# Mutating an antibody Fv against an endonuclease domain-containing protein

Target, an endonuclease domain-containing protein from unclassified Hyphomicrobiales: MLRFARQQRANAVNAETLIWREVRNRRCLGAKFQRQVPLGNFIVDFICFERRLIVEIDGPSHQSDAAARSDAGRDAWLEQEGFRVLRLPNDLVIGSPPLAVARIRSALGG

Starting Fv, numbered sequentially along each chain: VH: EVKLVESGGGLVKPGGSLKLSCAASGFTISSYSMSWVRQTADKRLEWVASILAGGITFYSGSVKGRFTISRDIARNILYLQMSSLRSEDTAMYYCARSRYLSVRLEHWGQGTLVTVSS VL: DVVVTQTPLSLPVSLGDQASISCRSSEVKPEYNGKIFLEWYLQKPGQSPKLLIYKASNRFPGVPDRFSGSGSGTDFTLKISRVEAEDLGVYYCFDDRGTTFKFGGGTKLEIK

The two are predicted to dock like this:
């Protein structure tokens, strides 16, 4: 049964790959995104420096409250530097890639 | 005390190469964005290149493809490798420290002079 | 390509005068989360440049309150309410567009 599910559709493509296909090479409103960018102790999934937009794919986290508190502190600091952080649930990206892209386009001002 | 000391400037012929160094003390360069800015004899300033704390680099259009910004984190040194040098590259080259994600040039070194002349 | 123009190129003043320096960008400065990334630097004779103003209007720590920055769109202004001898030098604006960065041509503040 599981082999047929794998054979009948693409194997699970992580949500990062789905978003990258849509934003690479300025495909999304001309914005240049880079992926997996180190920012000190954090790695952001996608960042557009010229538009000051970060896109994060939030998967289920089993991490401690320290991980959640660290995210809030980082987001406040990034906002002071003019960055917006758009968080996309992993299930949204996998289940409806067009809706995920529409949210990115809206964050870019489109 | 934040301190930036540039070195490696000198006289070089057109088409030549030169590597500038910026020795940093009082902070860890991997925790900050670092930049090179140059000043020509007419006092105009031009941003040359930046390396963000995470290692992402940006270059001005005037040097892209000819200059490479890099760093040695263990030695706490910022570099500018310059090649295919031209007379318009003649300038005082400053090293500067910026905030983590932005090019806000908060601390500057004293500069090192590069002269490109036949 | 963005062009950043400063006026005047030279600004002769008497000590105690008010001074006003203009910076114009050839393209509208974008707002990022309500913030505009334009800086002002001063280079005193024989020194490296030093940061005065960031985010268009914020004084860097240690900068006297006689310095103020303002502006939006394409037009930005640095004002000095009462010029002192230590304020003499060349002023530069700095247009930050996230991945490209341009200095203005400079304005020399000097004694009449």
């Amino acid at each position: 049964m599981l082999r047929f599910a794998r054979q009948q559709r693409a194997n699970a493509v992580n949500a990062e790959t789905l978003i990258w296909r849509e934003v690479r090479n300025r495909r999304c409103l001309g914005a240049k995104f880079q992926r997996q960018v180190p920012l000190g102790n954090f790695i952001v999934d996608f960042i557009c420096f010229e538009r000051r937009l970060i896109v994060e794919i939030d998967g289920p986290s089993h991490q401690s409250d320290a991980a959640a508190r660290s995210d809030a502190g980082r987001d406040a600091w990034l906002e002071q530097e003019g960055f917006r952080v758009l968080r996309l649930p992993n299930d949204l990206v996998i289940g409806s890639p067009p809706l995920a892209v529409a949210r990115i386009r809206s964050a870019l001002g489109g | 005390e934040v301190k930036l000391v540039e070195s490696g400037g000198g006289l070089v012929k057109p088409g030549g190469s030169l590597k500038l160094s910026c020795a940093a003390s009082g902070f860890t360069i991997s925790s900050y964005s670092m930049s090179w800015v140059r000043q020509t004899a007419d006092k105009r300033l031009e941003w040359v290149a930046s390396i963000l704390a995470g290692g992402i680099t940006f270059y001005s259009g005037s040097v892209k493809g000819r200059f490479t910004i890099s760093r040695d984190i263990a030695r706490n040194i910022l570099y500018l490798q310059m090649s295919s040098l031209r007379s318009e590259d003649t300038a005082m080259y400053y090293c500067a420290r910026s905030r983590y994600l932005s090019v806000r040039l908060e601390h500057w070194g004293q500069g090192t002079l590069v002269t490109v002349s036949s | 390509d963005v062009v950043v123009t400063q006026t005047p190129l030279s600004l002769p003043v008497s000590l105690g005068d008010q001074a006003s320096i203009s910076c114009r960008s050839s393209e509208v400065k974008p707002e990022y989360n309500g913030k505009i990334f334009l800086e002002w630097y001063l280079q005193k004779p024989g020194q490296s440049p030093k940061l005065l103003i960031y985010k268009a209007s914020n004084r860097f720590p240690g900068v006297p309150d006689r310095f103020s920055g303002s502006g939006s769109g394409t037009d930005f202004t640095l004002k000095i309410s009462r010029v002192e001898a230590e304020d003499l030098g060349v002023y530069y604006c700095f247009d930050d567009r996230g991945t490209t960065f341009k200095f203005g041509g400079g304005t020399k503040l000097e004694i009449k």

All structures and binding changes here came from computational modelling of the interface, and none was measured.

## VH S102->R

Of the starting Fv, which was the initial working design, and the VH S102->R mutant, the better predicted binder was the starting Fv. The serine, in CDR-H3, had hydrogen-bonded to target E81. Arginine might seem a natural partner for a glutamate, but the mutant could not be placed reliably on the target. Perhaps the site was too cramped for so long a side chain.

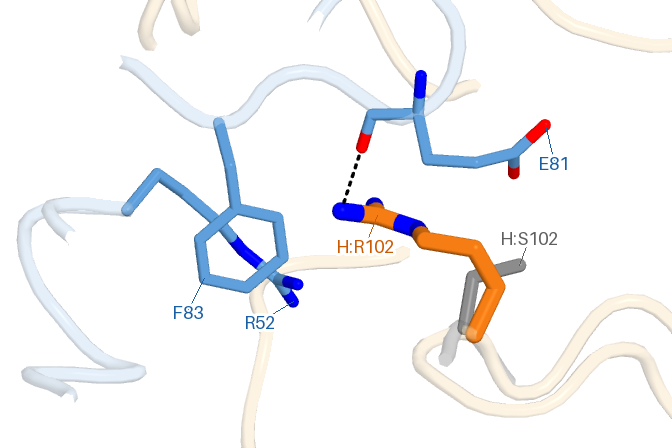
VH S102->R near target R52, E81 and F83, with the old side chain gray, the new one orange and target residues blue. Here and below, any dashes link polar atoms that lie close in one sampled model; the discussion ignores those that don't recur across predictions.

## VH Y100->W + VH R104->K + VL K55->R

The model placed VH Y100->W + VH R104->K + VL K55->R about level with the working design. In CDR-H3, the tryptophan still lay against target W77 but gave up the tyrosine's contact with G40, and the lysine kept the salt bridge to target E81. In CDR-L2, the arginine preserved the hydrogen bond to the target Q80 backbone. Each side chain did much the same job as its predecessor, and none was kept.

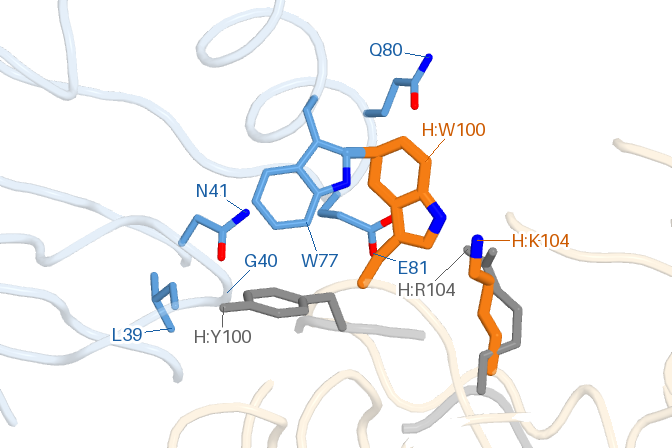
VH Y100->W and VH R104->K beside target L39, G40, W77 and E81.

## VH S102->N

With VH S102->N, the Fv was expected to bind about as strongly as before. The amide, able to both donate and accept, hydrogen-bonded to target R52 as well as E81. However, VL N33 and VL K35 lost their hydrogen bonds to the target backbone at F83 and E79, respectively. Gain and loss may have cancelled, and the serine stayed.

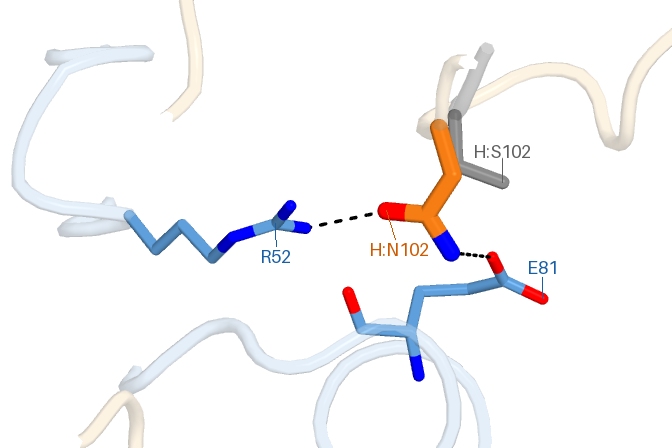
VH S102->N with target R52 and E81.

## VH F58->S + VH R104->T + VL N33->D

The predicted grip of VH F58->S + VH R104->T + VL N33->D was far looser than that of the working design, and no trustworthy complex emerged. The mutations removed a CDR-H2 ring from target F49, the charge that paired with target E81, and a CDR-L1 amide that hydrogen-bonded to the target F83 backbone. They also made the Fv more negative opposite an acidic stretch. Any of these could have hurt.

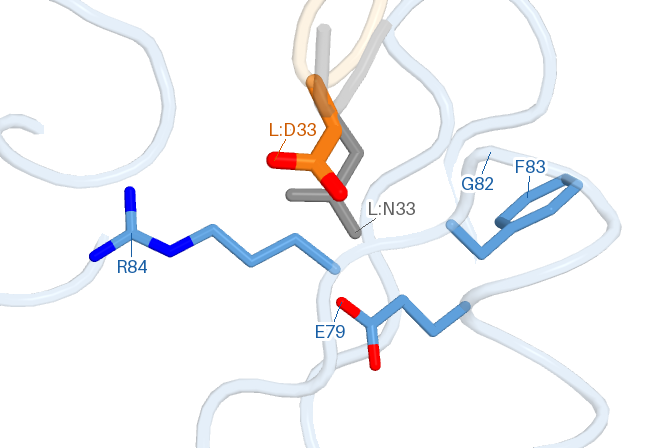
VL N33->D near target E79, G82, F83 and R84.

## VH L52->P + VH Y100->F + VL G98->P

Between the working design and VH L52->P + VH Y100->F + VL G98->P, the prediction favored the working design. Proline in CDR-H2 lost the leucine's contact with target F49, although the CDR-L3 proline now met F49 and R52, and VH L101 also reached F49. The phenylalanine rested against target L39 and W77, while VL K35 let go of target E79 and Q80. The prolines may have distorted their loops, but neither was tested alone.

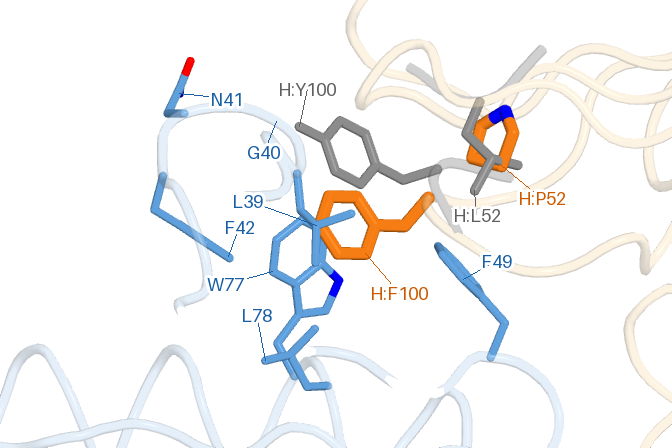
VH Y100->F and VH L52->P with target L39, F49 and W77.

## VL N33->H + VL R97->H + VL G98->D

In the calculation, VL N33->H + VL R97->H + VL G98->D fell far below the working design, with no dependable binding mode. In CDR-L3, VL R97 had made no lasting contact and VL G98 had only grazed target F49. VL N33, lying against target G82 and R84 and bonded to the F83 backbone, had the most to lose. That made it a suspect, though putting an acid near target F49 and E50 could also have been costly.

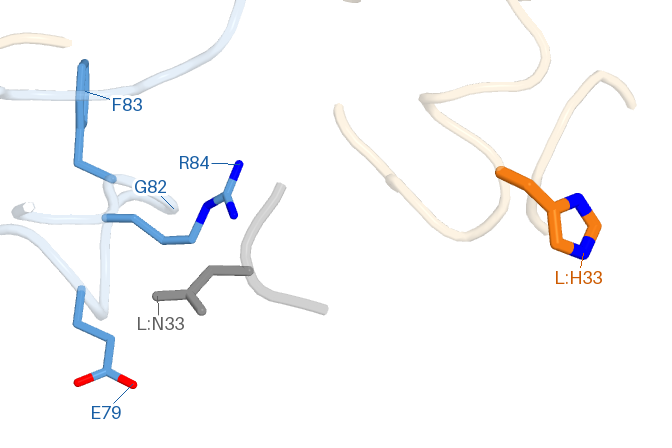
VL N33->H, laid onto the earlier design's pose, near target E79, G82, F83 and R84.

## VH L52->K

Carrying VH L52->K, the Fv was predicted to bind about as well as the working design. The lysine leaned on target F49 as the leucine had, presumably through its aliphatic stem. The position evidently tolerated a charged tip, but the leucine was retained.

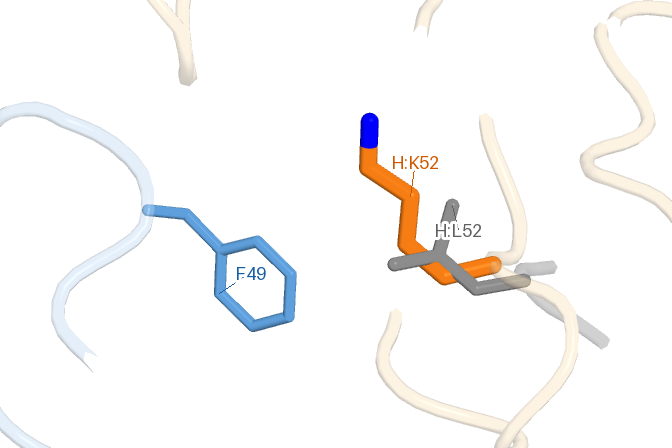
VH L52->K beside target F49.

## VH L52->W + VL F37->Y + VL D96->N

The modelled hold of VH L52->W + VL F37->Y + VL D96->N was far weaker than the working design's, and its position on the target was uncertain. VL F37 in CDR-L1 had sat against target R52, E81 and G82, and VL D96 in CDR-L3 had formed a salt bridge with that same arginine. Neutralizing the aspartate was an obvious liability, but the added hydroxyl or the bulky tryptophan by target F49 might also have interfered.

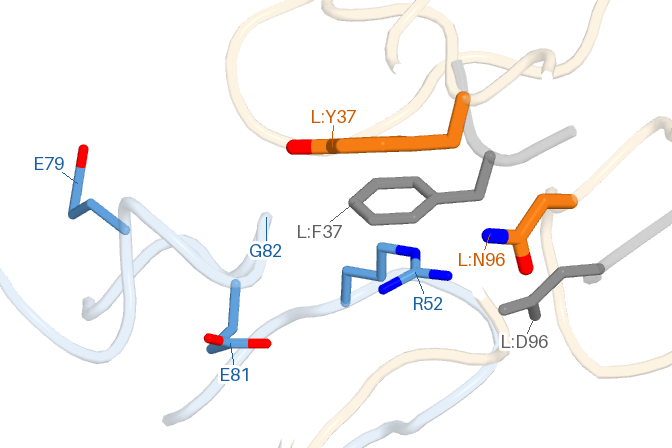
VL F37->Y and VL D96->N near target R52, E79, E81 and G82.

## VH F58->Y + VH Y100->F + VH S102->T

Neither VH F58->Y + VH Y100->F + VH S102->T nor the working design was clearly the better predicted binder. The tyrosine traded contact with target F49 for a hydrogen bond to Q34, the phenylalanine covered target L39, G40 and W77, and the threonine only brushed target E81. The hydroxyl of VH Y100 and the hydrogen bond from VH S102 thus looked dispensable in this combination, which was not adopted.

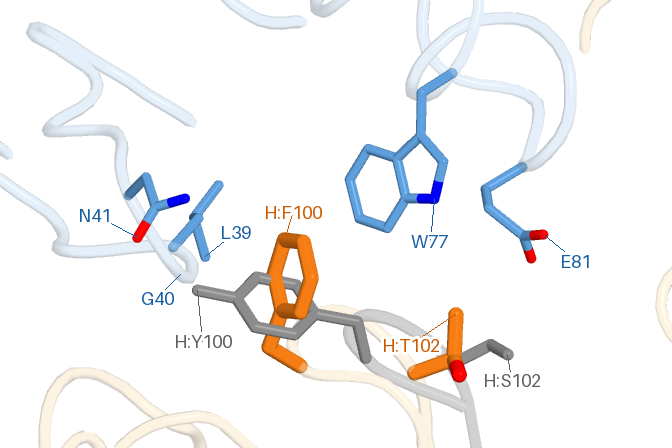
VH Y100->F and VH S102->T with target L39, G40, W77 and E81.

## VH G54->F

The computed ranking put VH G54->F roughly even with the working design. The CDR-H2 glycine had scarcely reached target P38, whereas the ring spread across V37, P38, L39 and F49. Meanwhile, VH R104 lost its salt bridge to target E81. The extra hydrophobic contact brought no net benefit, so the glycine remained.

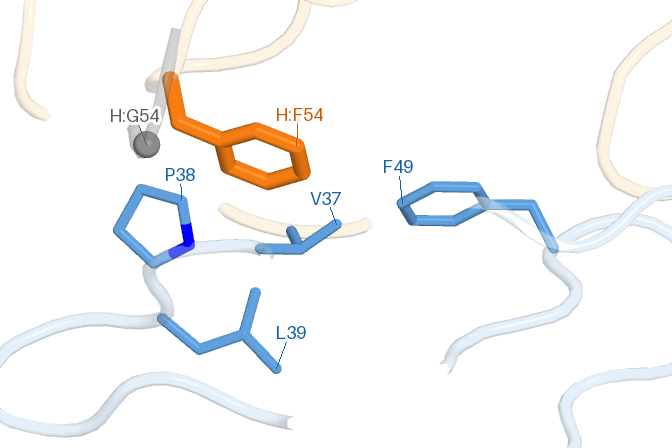
VH G54->F against target V37, P38, L39 and F49.

## VH S33->G + VL E31->Q + VL F101->Y

Given VH S33->G + VL E31->Q + VL F101->Y, the Fv was predicted to bind more strongly, and this mutant became the working design. None of these positions, in CDR-H1, CDR-L1 and CDR-L3 respectively, held a stable target contact before or after. At target E81, VH R99 moved in while VH R104 lost its salt bridge. The contacts did not readily explain the gain, which may have come indirectly through loop shape or reduced negative charge.

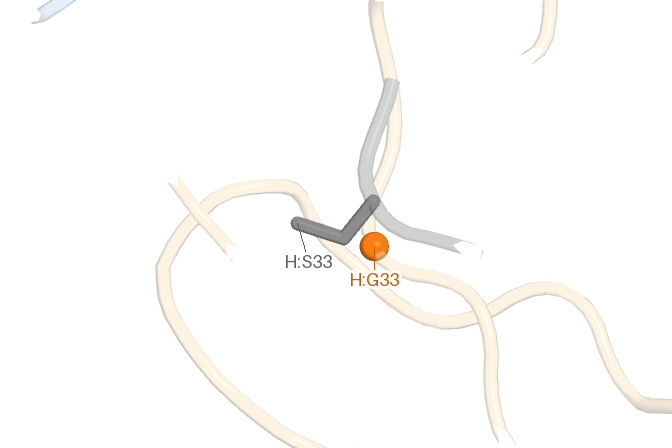
VH S33->G, with no target residue close enough to be drawn.

## VH I56->Y

The predicted grip of VH I56->Y was essentially no tighter or looser than that of the new working design. This CDR-H2 residue kept target Q34 and F49 but lost V37. Nearby, VH A53 gained contact with target F49, and VH Y100 moved its hydrogen bond from the target backbone at G40 to that at P38. The reshuffling amounted to little, and the isoleucine stayed.

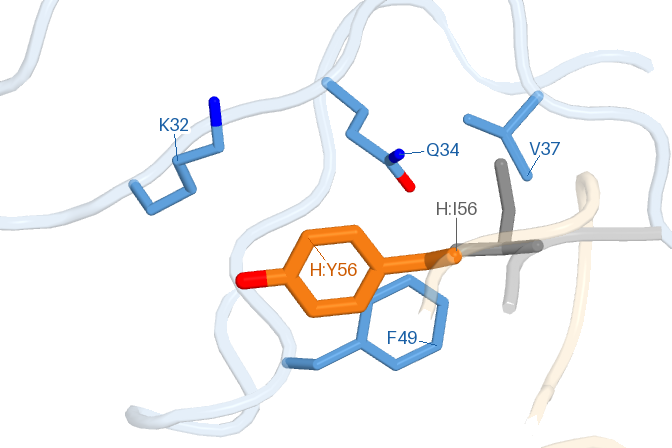
VH I56->Y with target K32, Q34, V37 and F49.

## VH Y100->I

Of the working design and VH Y100->I, the better predicted binder was the mutant, which was carried forward. Isoleucine kept the contacts with target L39 and W77 while giving up the hydrogen bond to the G40 backbone. Its neighbor VH L101 gained target F49, although VH I56 lost target V37 and VL N33 lost target R84. Tryptophan and phenylalanine had brought no gain here in earlier combinations, so a compact aliphatic group may have seated CDR-H3 better than a ring.

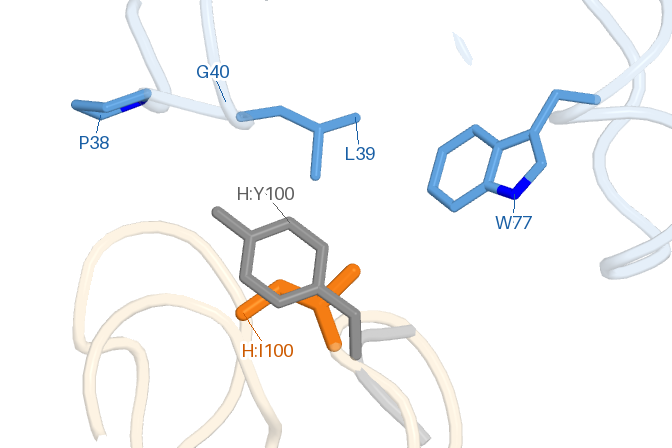
VH Y100->I beside target P38, L39, G40 and W77.

## VH A53->V + VH F58->M + VL Y32->F

The model ranked VH A53->V + VH F58->M + VL Y32->F far below the working design. Without its hydroxyl, the CDR-L1 ring stayed on target R52 and G82 but lost R51 and the hydrogen bond to the E50 backbone. The methionine did not hold target F49. The CDR-H2 valine reached target L39, but adjacent VH G54 lost the backbone hydrogen bond it had by now formed with target P38. VH R99 and VH L101 also slipped off target E81 and F49, respectively. The losses were too widespread to assign to one mutation.

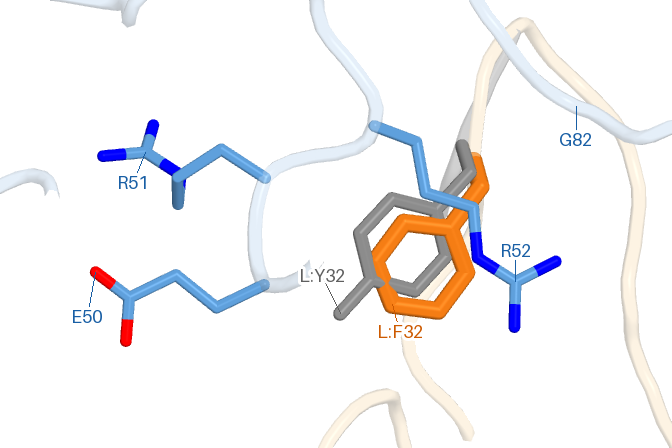
VL Y32->F with target E50, R51, R52 and G82.

## VH L101->I

With VH L101->I, the Fv was expected to bind less strongly than the working design. The leucine had nestled among target L39, F49, W77 and F83. Its isomer lost F49 and touched E81 instead, while VH I100 came away from target L39. Branching closer to the backbone apparently fitted this hydrophobic patch less well.

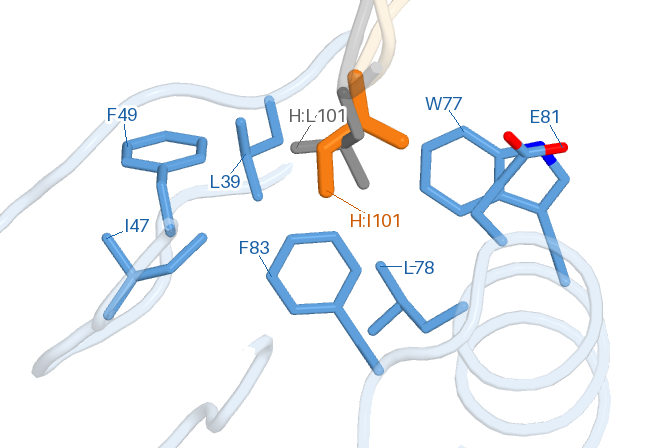
VH L101->I among target L39, I47, F49, W77, E81 and F83.

## VH G54->Y

The computed hold of VH G54->Y was far looser than the working design's. The tyrosine lay against target P38, replacing the glycine's backbone hydrogen bond to it. VH I100 lost target L39 and VH L101 lost target F49, though VH I56 regained target V37. Phenylalanine had been tolerated here in the starting Fv, which lacked that hydrogen bond, so the penalty may have reflected a closer fit in this background, or the extra hydroxyl.

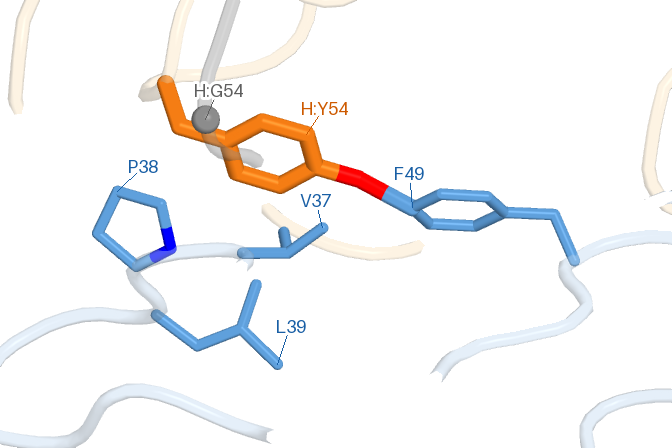
VH G54->Y near target V37, P38, L39 and F49.

## VH S102->N

Between the working design and VH S102->N, now made in this later background, the prediction had no clear preference. The serine only skimmed target R52 and E81, whereas the asparagine hydrogen-bonded to both, including the E81 backbone. VL N33 lost contact with target G82. Once again, added hydrogen bonds came with a loss in CDR-L1, and the serine was kept.

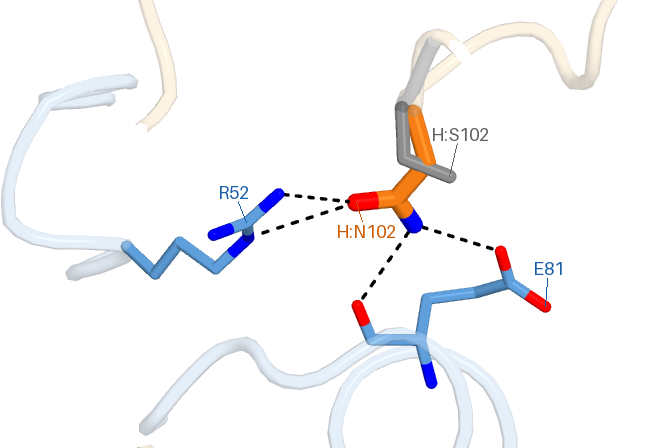
VH S102->N beside target R52 and E81.

## The resulting Fv and what the target wants

The best design carried VH S33->G + VH Y100->I + VL E31->Q + VL F101->Y. It was predicted to bind far better than the starting Fv, with a confidently modelled interface.

Its sequence was: VH: EVKLVESGGGLVKPGGSLKLSCAASGFTISSYGMSWVRQTADKRLEWVASILAGGITFYSGSVKGRFTISRDIARNILYLQMSSLRSEDTAMYYCARSRILSVRLEHWGQGTLVTVSS VL: DVVVTQTPLSLPVSLGDQASISCRSSEVKPQYNGKIFLEWYLQKPGQSPKLLIYKASNRFPGVPDRFSGSGSGTDFTLKISRVEAEDLGVYYCFDDRGTTYKFGGGTKLEIK

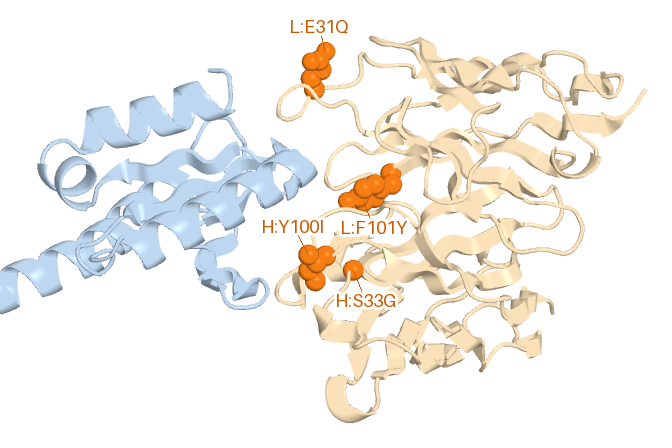
The whole final complex, with the target pale blue, the Fv pale orange and side chains that differ from the start as orange spheres.

On the heavy-chain side, the predictions favored well-fitted aliphatic side chains against target L39, F49, W77 and F83, specifically isoleucine at VH 100 and leucine at VH 101. Target F49 was further surrounded by VH L52, VH I56, VH F58 and VL T99, with some latitude at VH 52 and VH 56. Glycine at VH 54 allowed a backbone hydrogen bond to target P38.

The polar side paired VH R99 with target E81 and VL D96 with target R52, while VL F37 lay against both. VL Y32, N33, K35 and K55 hydrogen-bonded to the target backbone at E50, F83, E79 and Q80, respectively. The predictions favored retaining these charges and hydrogen-bonding groups, although the evidence came from combined mutations.

The model disfavored arginine at VH 102, isoleucine at VH 101 and tyrosine at VH 54, and extra contacts did not help when others were lost. What it favored was a snug hydrophobic fit with the light-chain hydrogen bonds left intact.